# Mutational analysis of a minibinder against cytochrome c-556

The target was cytochrome c-556 from an unclassified Marinobacterium.

Target sequence: MNRKISIITIGLLAMIGLSDLGYQHYTQETDGKYFREWHSLRTDSFKEVRRNFSPLDDMAKERISFQPELIKKYSANLAKATQPLPSQFEPKAPWGDANASIWSEGSEFQSMMAEFVATTEQLSEETPDDLKRFQDTLHTLRNQCIECHKKYKD

Starting binder sequence: DDMSEEELFDDLMENLVDAIDMENFNPDENTPEANVARERMQYRIREYLIRLLSKRRGGGAAARAAAEAEVDQITDEEFMQMIKYFTKLAQ

Predicted complex (target, then binder):
Amino acid sequence: MNRKISIITIGLLAMIGLSDLGYQHYTQETDGKYFREWHSLRTDSFKEVRRNFSPLDDMAKERISFQPELIKKYSANLAKATQPLPSQFEPKAPWGDANASIWSEGSEFQSMMAEFVATTEQLSEETPDDLKRFQDTLHTLRNQCIECHKKYKD
Amino acid sequence: DDMSEEELFDDLMENLVDAIDMENFNPDENTPEANVARERMQYRIREYLIRLLSKRRGGGAAARAAAEAEVDQITDEEFMQMIKYFTKLAQ
């Protein structure tokens, strides 16, 4: 058995192995940076959604006083916060809690998101000044969040 | 309630930080936004105190009712002092 292997052959095999490892490492770092950037944008948008939904939900649950002027403000901010969400989920970047089924054939994610956005826009444009109608709208919004999370959040 | 008193306190702190934008909150500010944040803190602090006092009374519906009656005697000024205390802890 030949115990001497050509230095050129060893160098080529090492370069092929290093190039393959470097390519896998590069793709993993690049994909991780790409996914992290989309995750950061989605997280920032959902943080703003939560920041405006939480006080509305507290009012709807009667944890705090019903305040129509602040409801108008929070509803407008909520509608603004939801508007970028459909486009932020168009790129296939499964990361964190986002289930890859979001991007599968037959996915209802974009239609559910569009319905959620439309409900926040309607709340902003026709903000109820009656507690019961406000509670009905918040119930709808809450259920939209729950149903989308059940299907598309891990 | 099977949470320890330390677990109840930690649960309160987590709920406050999750629900309220503590980084931008000023408890002495007299704006509508600050008033809402104080109401939201007061609700959560009130629930914490009811749970704590109910636990110290042995739990159950009667213990909770007694705790609620006791907490209902707390003045708005006393709640304001608690809001300031918890705000400082969260910041």

All structures and binding effects were predicted computationally rather than measured.

## The interface around target Ser54 and Arg63

In the first round, a binder carrying aspartate 21 to asparagine and arginine 40 to methionine was predicted to perform on par with the starting design, which remained the reference. Asn21, in a loop, still touched target Arg51 but lost the salt bridge. Met40, on helix 2, kept the packing against target Ser54, Pro55 and Ile64, but gave up a hydrogen bond to Ser54 and a salt bridge to Asp58.

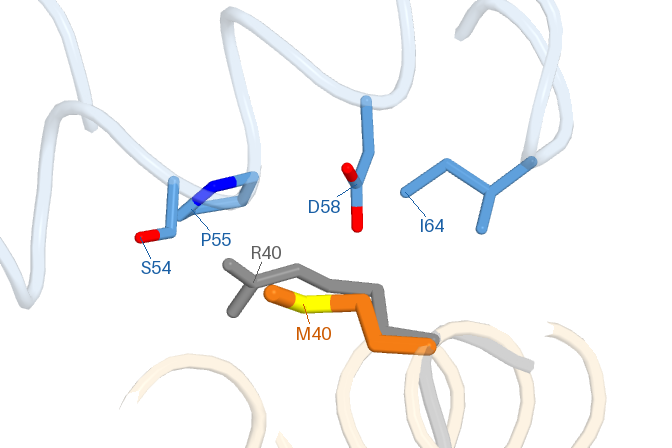
Arginine 40 to methionine, with the old side chain gray, the new one orange, and target Ser54, Pro55, Asp58 and Ile64 blue. Dashes in these pictures mark polar contacts in a single prediction; the text goes by what most predictions agree on, which may be fewer bonds.

With alanine 19 to aspartate, predicted affinity fell steeply. Ala19, on helix 1, had only grazed target Ser54, and the variant could not be placed reliably. A further carboxylate beside the binder's Asp18 may have been unfavorable.

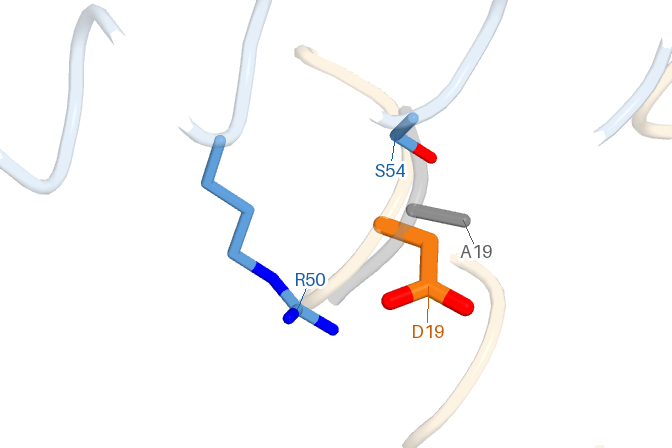
Alanine 19 to aspartate, near target Arg50 and Ser54.

The modelled grip of the tyrosine 43 to glutamine variant loosened greatly. Tyr43, on helix 2, had rested against target Arg63, and no dependable binding mode emerged without it. An aromatic ring probably offered the arginine a broad surface that an amide could not.

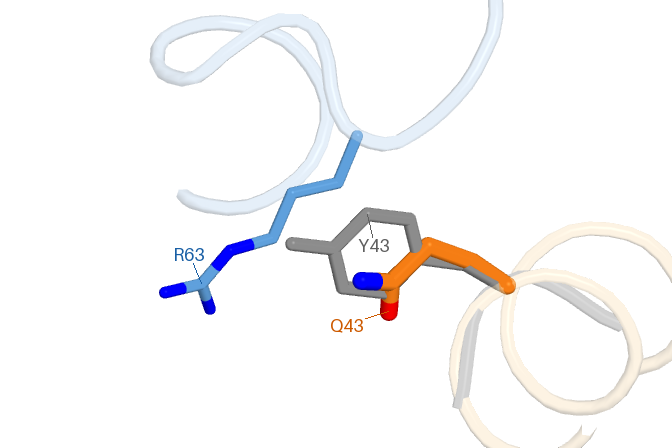
Tyrosine 43 to glutamine, beside target Arg63.

Asparagine 30 to aspartate, combined with arginine 40 to methionine, gave the target a tighter predicted partner, which became the reference. Loop position 30 made no lasting contact before or after. Met40 again lay against target Ser54, Pro55 and Ile64, a largely nonpolar patch suited to its flexible chain. As the binder shifted, target Arg51 gained hydrogen bonds with the backbone of binder Val17 and Ile20, and packing with Asp21. Retaining Asp21 may explain the contrast with the first round, although neither mutation was tested alone.

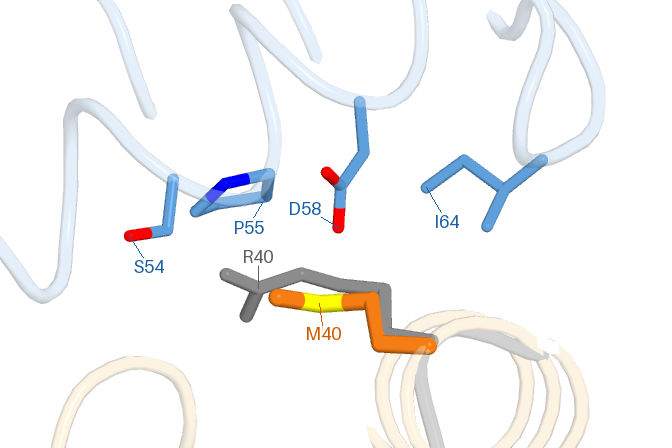
Arginine 40 to methionine, among target Ser54, Pro55, Asp58 and Ile64.

The next variant, with aspartate 10 to glutamate and alanine 19 to asparagine, was a weaker predicted binder than the new reference. Position 10 lost its hydrogen bond to target Tyr34. Asn19 gained packing and a hydrogen bond with target Ser54, but the binder moved and its Ile20 backbone released target Arg51. The losses may have outweighed the gain.

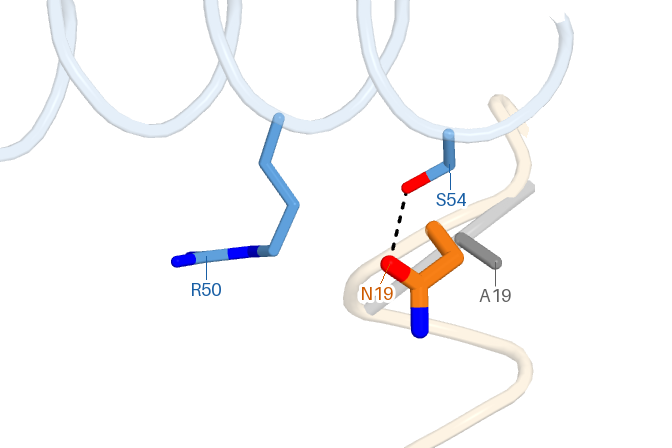
Alanine 19 to asparagine, near target Arg50 and Ser54.

## Helix 3 and the patch at target Pro55

The glutamate 70 to tryptophan variant was predicted to perform worse than the reference. Neither side chain at this helix 3 position engaged the target consistently, so the contacts did not explain the decline.

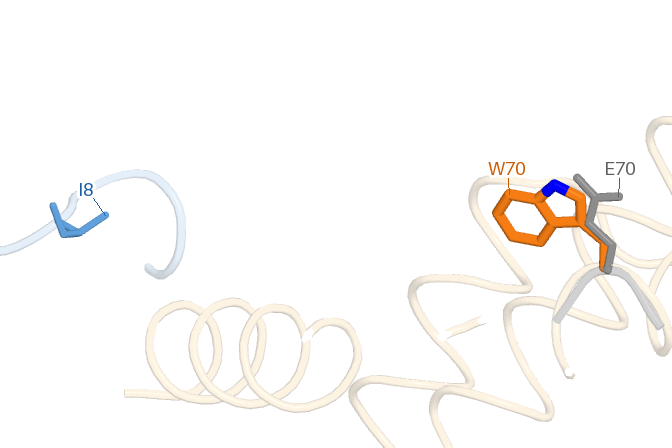
Glutamate 70 to tryptophan, with target Ile8.

Where methionine 40 to threonine accompanied arginine 56 to methionine, computed affinity dropped sharply, and the complex had no reliable arrangement. Short, branched threonine may have failed to span target Ser54, Pro55 and Ile64 as methionine had. Binder Arg56 had only brushed target Met15, but its replacement could also have contributed.

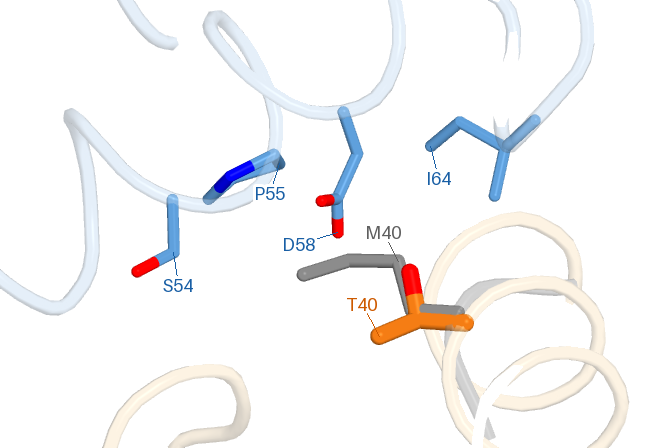
Methionine 40 to threonine, facing target Ser54, Pro55, Asp58 and Ile64.

## Contacts with target Arg50 and Ser65

The predicted grip of the aspartate 18 to leucine variant neither tightened nor loosened, and the reference stood. Asp18 had skimmed target Arg50, Arg51 and Ser54, whereas Leu18 settled against Arg50. The backbone hydrogen bonds from binder Val17 and Ile20 to target Arg51 disappeared, perhaps cancelling the benefit.

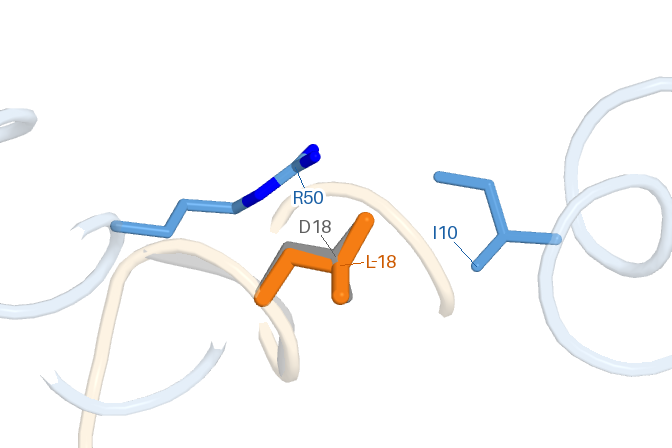
Aspartate 18 to leucine, with target Ile10 and Arg50.

Glutamate 39 to glutamine made the binder a tighter partner in the prediction and was carried forward. Both side chains lay against target Ile64 and hydrogen-bonded to the backbone and side chain of Ser65, so these contacts did not account for the gain. The binder shifted, and a neutral amide may have cost less than a carboxylate to withdraw from water beside these uncharged residues.

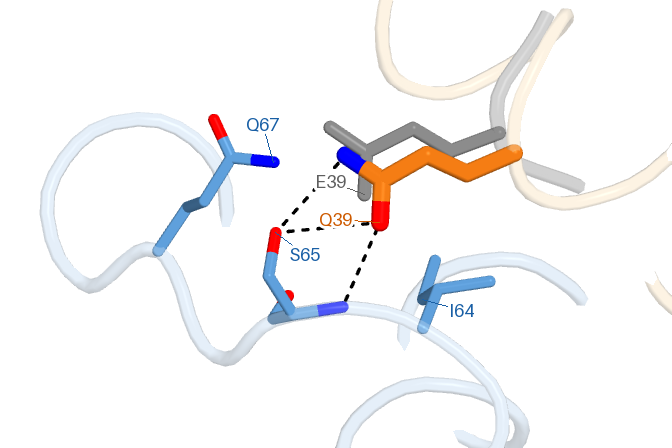
Glutamate 39 to glutamine, beside target Ile64, Ser65 and Gln67.

The following round combined glutamate 14 to leucine, aspartate 18 to leucine, alanine 19 to aspartate and leucine 52 to lysine. This variant was the stronger predicted binder and became the reference. Positions 14 and 52 had no persistent target contact in either form. Position 18 exchanged salt bridges, which it by then made with target Arg42 and Arg50, for packing against Arg50. Where alanine had made only glancing contact, Asp19 formed a salt bridge with target Arg50 and both touched and hydrogen-bonded to Ser54. Binder Asn15 gained a hydrogen bond to Arg50, while binder Val17 lost its backbone bond to target Arg51.

In earlier backgrounds, Asp19 alone had been very damaging and Leu18 neutral. Together they may have moved the negative charge to a better position without crowding two carboxylates, although the accompanying mutations prevented firm attribution.

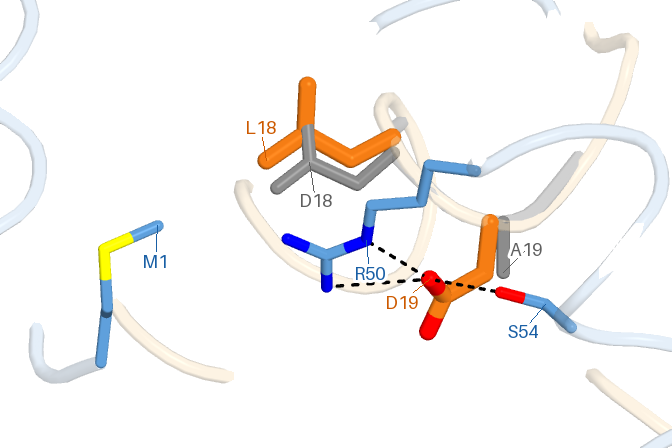
Aspartate 18 to leucine and alanine 19 to aspartate, with target Met1, Arg50 and Ser54.

## Along helices 1 and 2

The glutamate 6 to valine variant fared worse than the reference in the prediction. Glu6 had made marginal contact with target Arg3, and Val6 held no steady contact. A loss of longer-range charge attraction was a plausible cause.

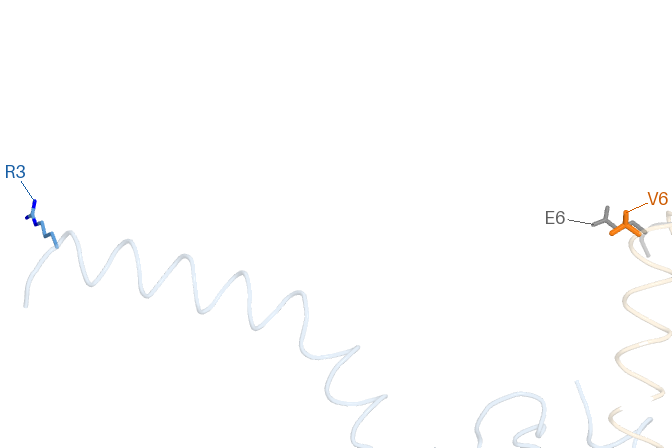
Glutamate 6 to valine, near target Arg3.

With leucine 18 to phenylalanine and tyrosine 43 to asparagine, modelled affinity slipped far below that of the reference. Phe18 extended the packing from target Arg50 to Ile10, Leu13 and Lys47. Asn43 still touched target Arg63 but lacked the hydrogen bond that Tyr43 made in the reference. The earlier glutamine result pointed toward the missing tyrosine, without clearing Phe18.

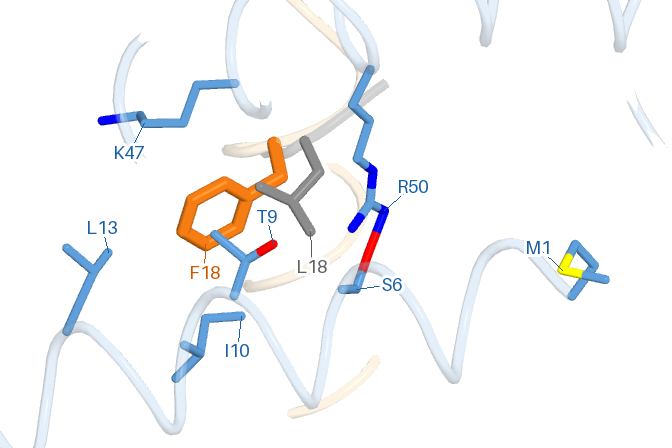
Leucine 18 to phenylalanine, among target residues including Ile10, Leu13, Lys47 and Arg50.

The computed grip of the proline 32 to alanine variant was essentially unchanged, and the mutation was not retained. Ala32 met target Leu70 as proline had, and the binder's Val17 backbone regained its bond to target Arg51. Either small nonpolar residue appeared sufficient.

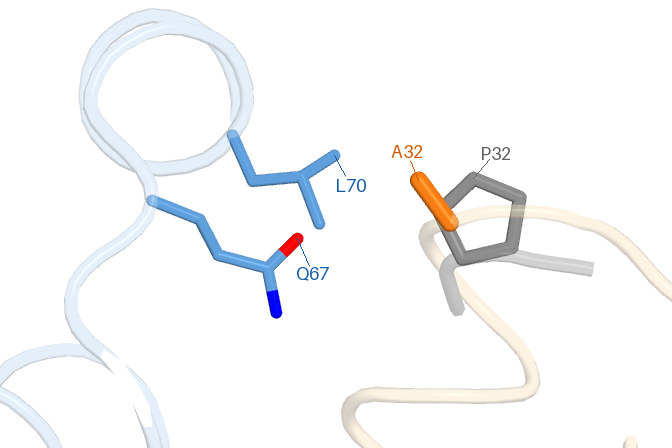
Proline 32 to alanine, beside target Gln67 and Leu70.

Aspartate 10 to threonine with glutamine 39 to arginine produced a much looser predicted partner, which docked differently. Position 10 traded a salt bridge with target Arg3 for packing against Glu29. Arg39 kept contact with target Ile64 but lost both hydrogen bonds to Ser65, possibly because its longer side chain could not accept hydrogen bonds as glutamine and glutamate could.

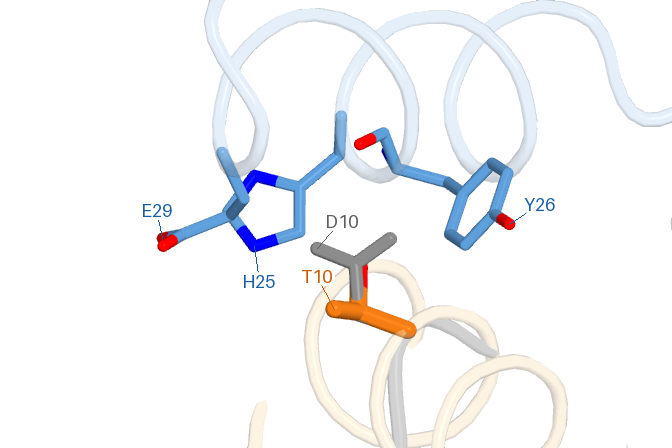
Aspartate 10 to threonine, with target His25, Tyr26 and Glu29.

A variant combining aspartate 10 to glutamate, aspartate 11 to asparagine, proline 32 to lysine and glutamine 39 to arginine was predicted to be a far weaker binder. Its placement was too uncertain to assign contacts. In the reference, Asp11 had no stable partner, while Asp10, Pro32 and Gln39 engaged target Arg3, Leu70 and Ser65, respectively. Glu10 and Arg39 had each appeared in a poorer variant before, but never alone.

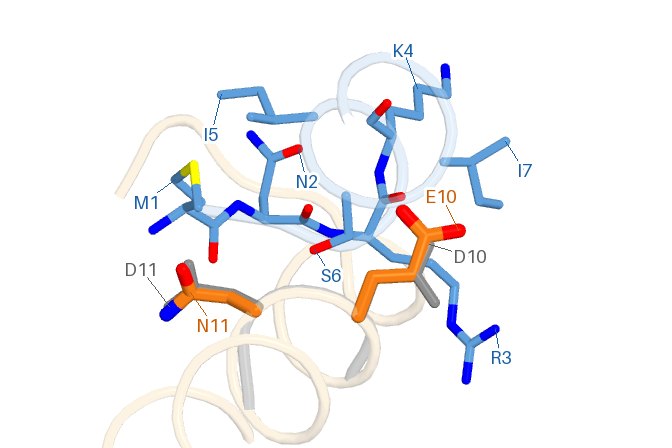
Aspartate 10 to glutamate and aspartate 11 to asparagine, near target Met1 through Ile7.

The variant with glutamate 6 to aspartate and leucine 14 to glutamate was predicted to match the reference, which was kept. Asp6 lost the faint contact with target Arg3, and position 14 remained without a regular partner. Unlike valine, aspartate preserved the charge at position 6, consistent with an electrostatic role.

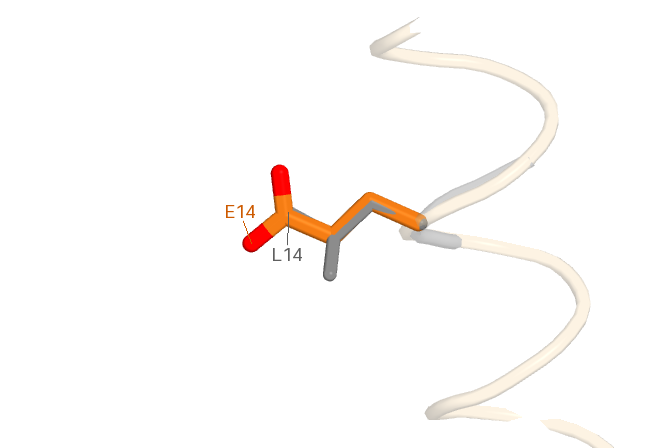
Leucine 14 to glutamate, with no target residue close enough to be drawn.

## The interface as a whole

The best design came from the tenth round and was predicted to bind far better than the starting binder. Its substituted residues were Leu14, Leu18, Asp19, Asp30, Gln39, Met40 and Lys52.

Final binder sequence: DDMSEEELFDDLMLNLVLDIDMENFNPDEDTPEANVARQMMQYRIREYLIRKLSKRRGGGAAARAAAEAEVDQITDEEFMQMIKYFTKLAQ

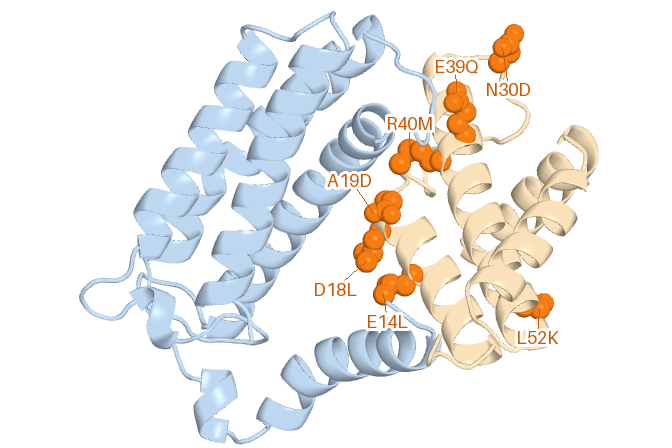
The final complex, with the target pale blue, the binder pale orange and side chains that differ from the start as orange spheres.

On helix 2, the predictions favored a neutral amide at position 39 for target Ser65, a long nonpolar chain at 40 for Pro55 and Ile64, and tyrosine at 43 for Arg63. Single mutations supported the choices at 39 and 43 most directly. Small nonpolar residues at 32 and 36 covered target Leu70, while binder Glu33 and Arg44 paired with target Lys73 and Asp58.

On helix 1 and the following loop, the favored design placed aspartates at 10, 19 and 21 opposite target Arg3, Arg50 and Arg51, with leucine at 18 and an acidic residue at 6. The predictions argued against Asp19 beside Asp18, amides at 43, valine at 6 and tryptophan at 70. On the less direct evidence of combined mutations, they also disfavored threonine at 40, arginine at 39 and the replacement of Asp10.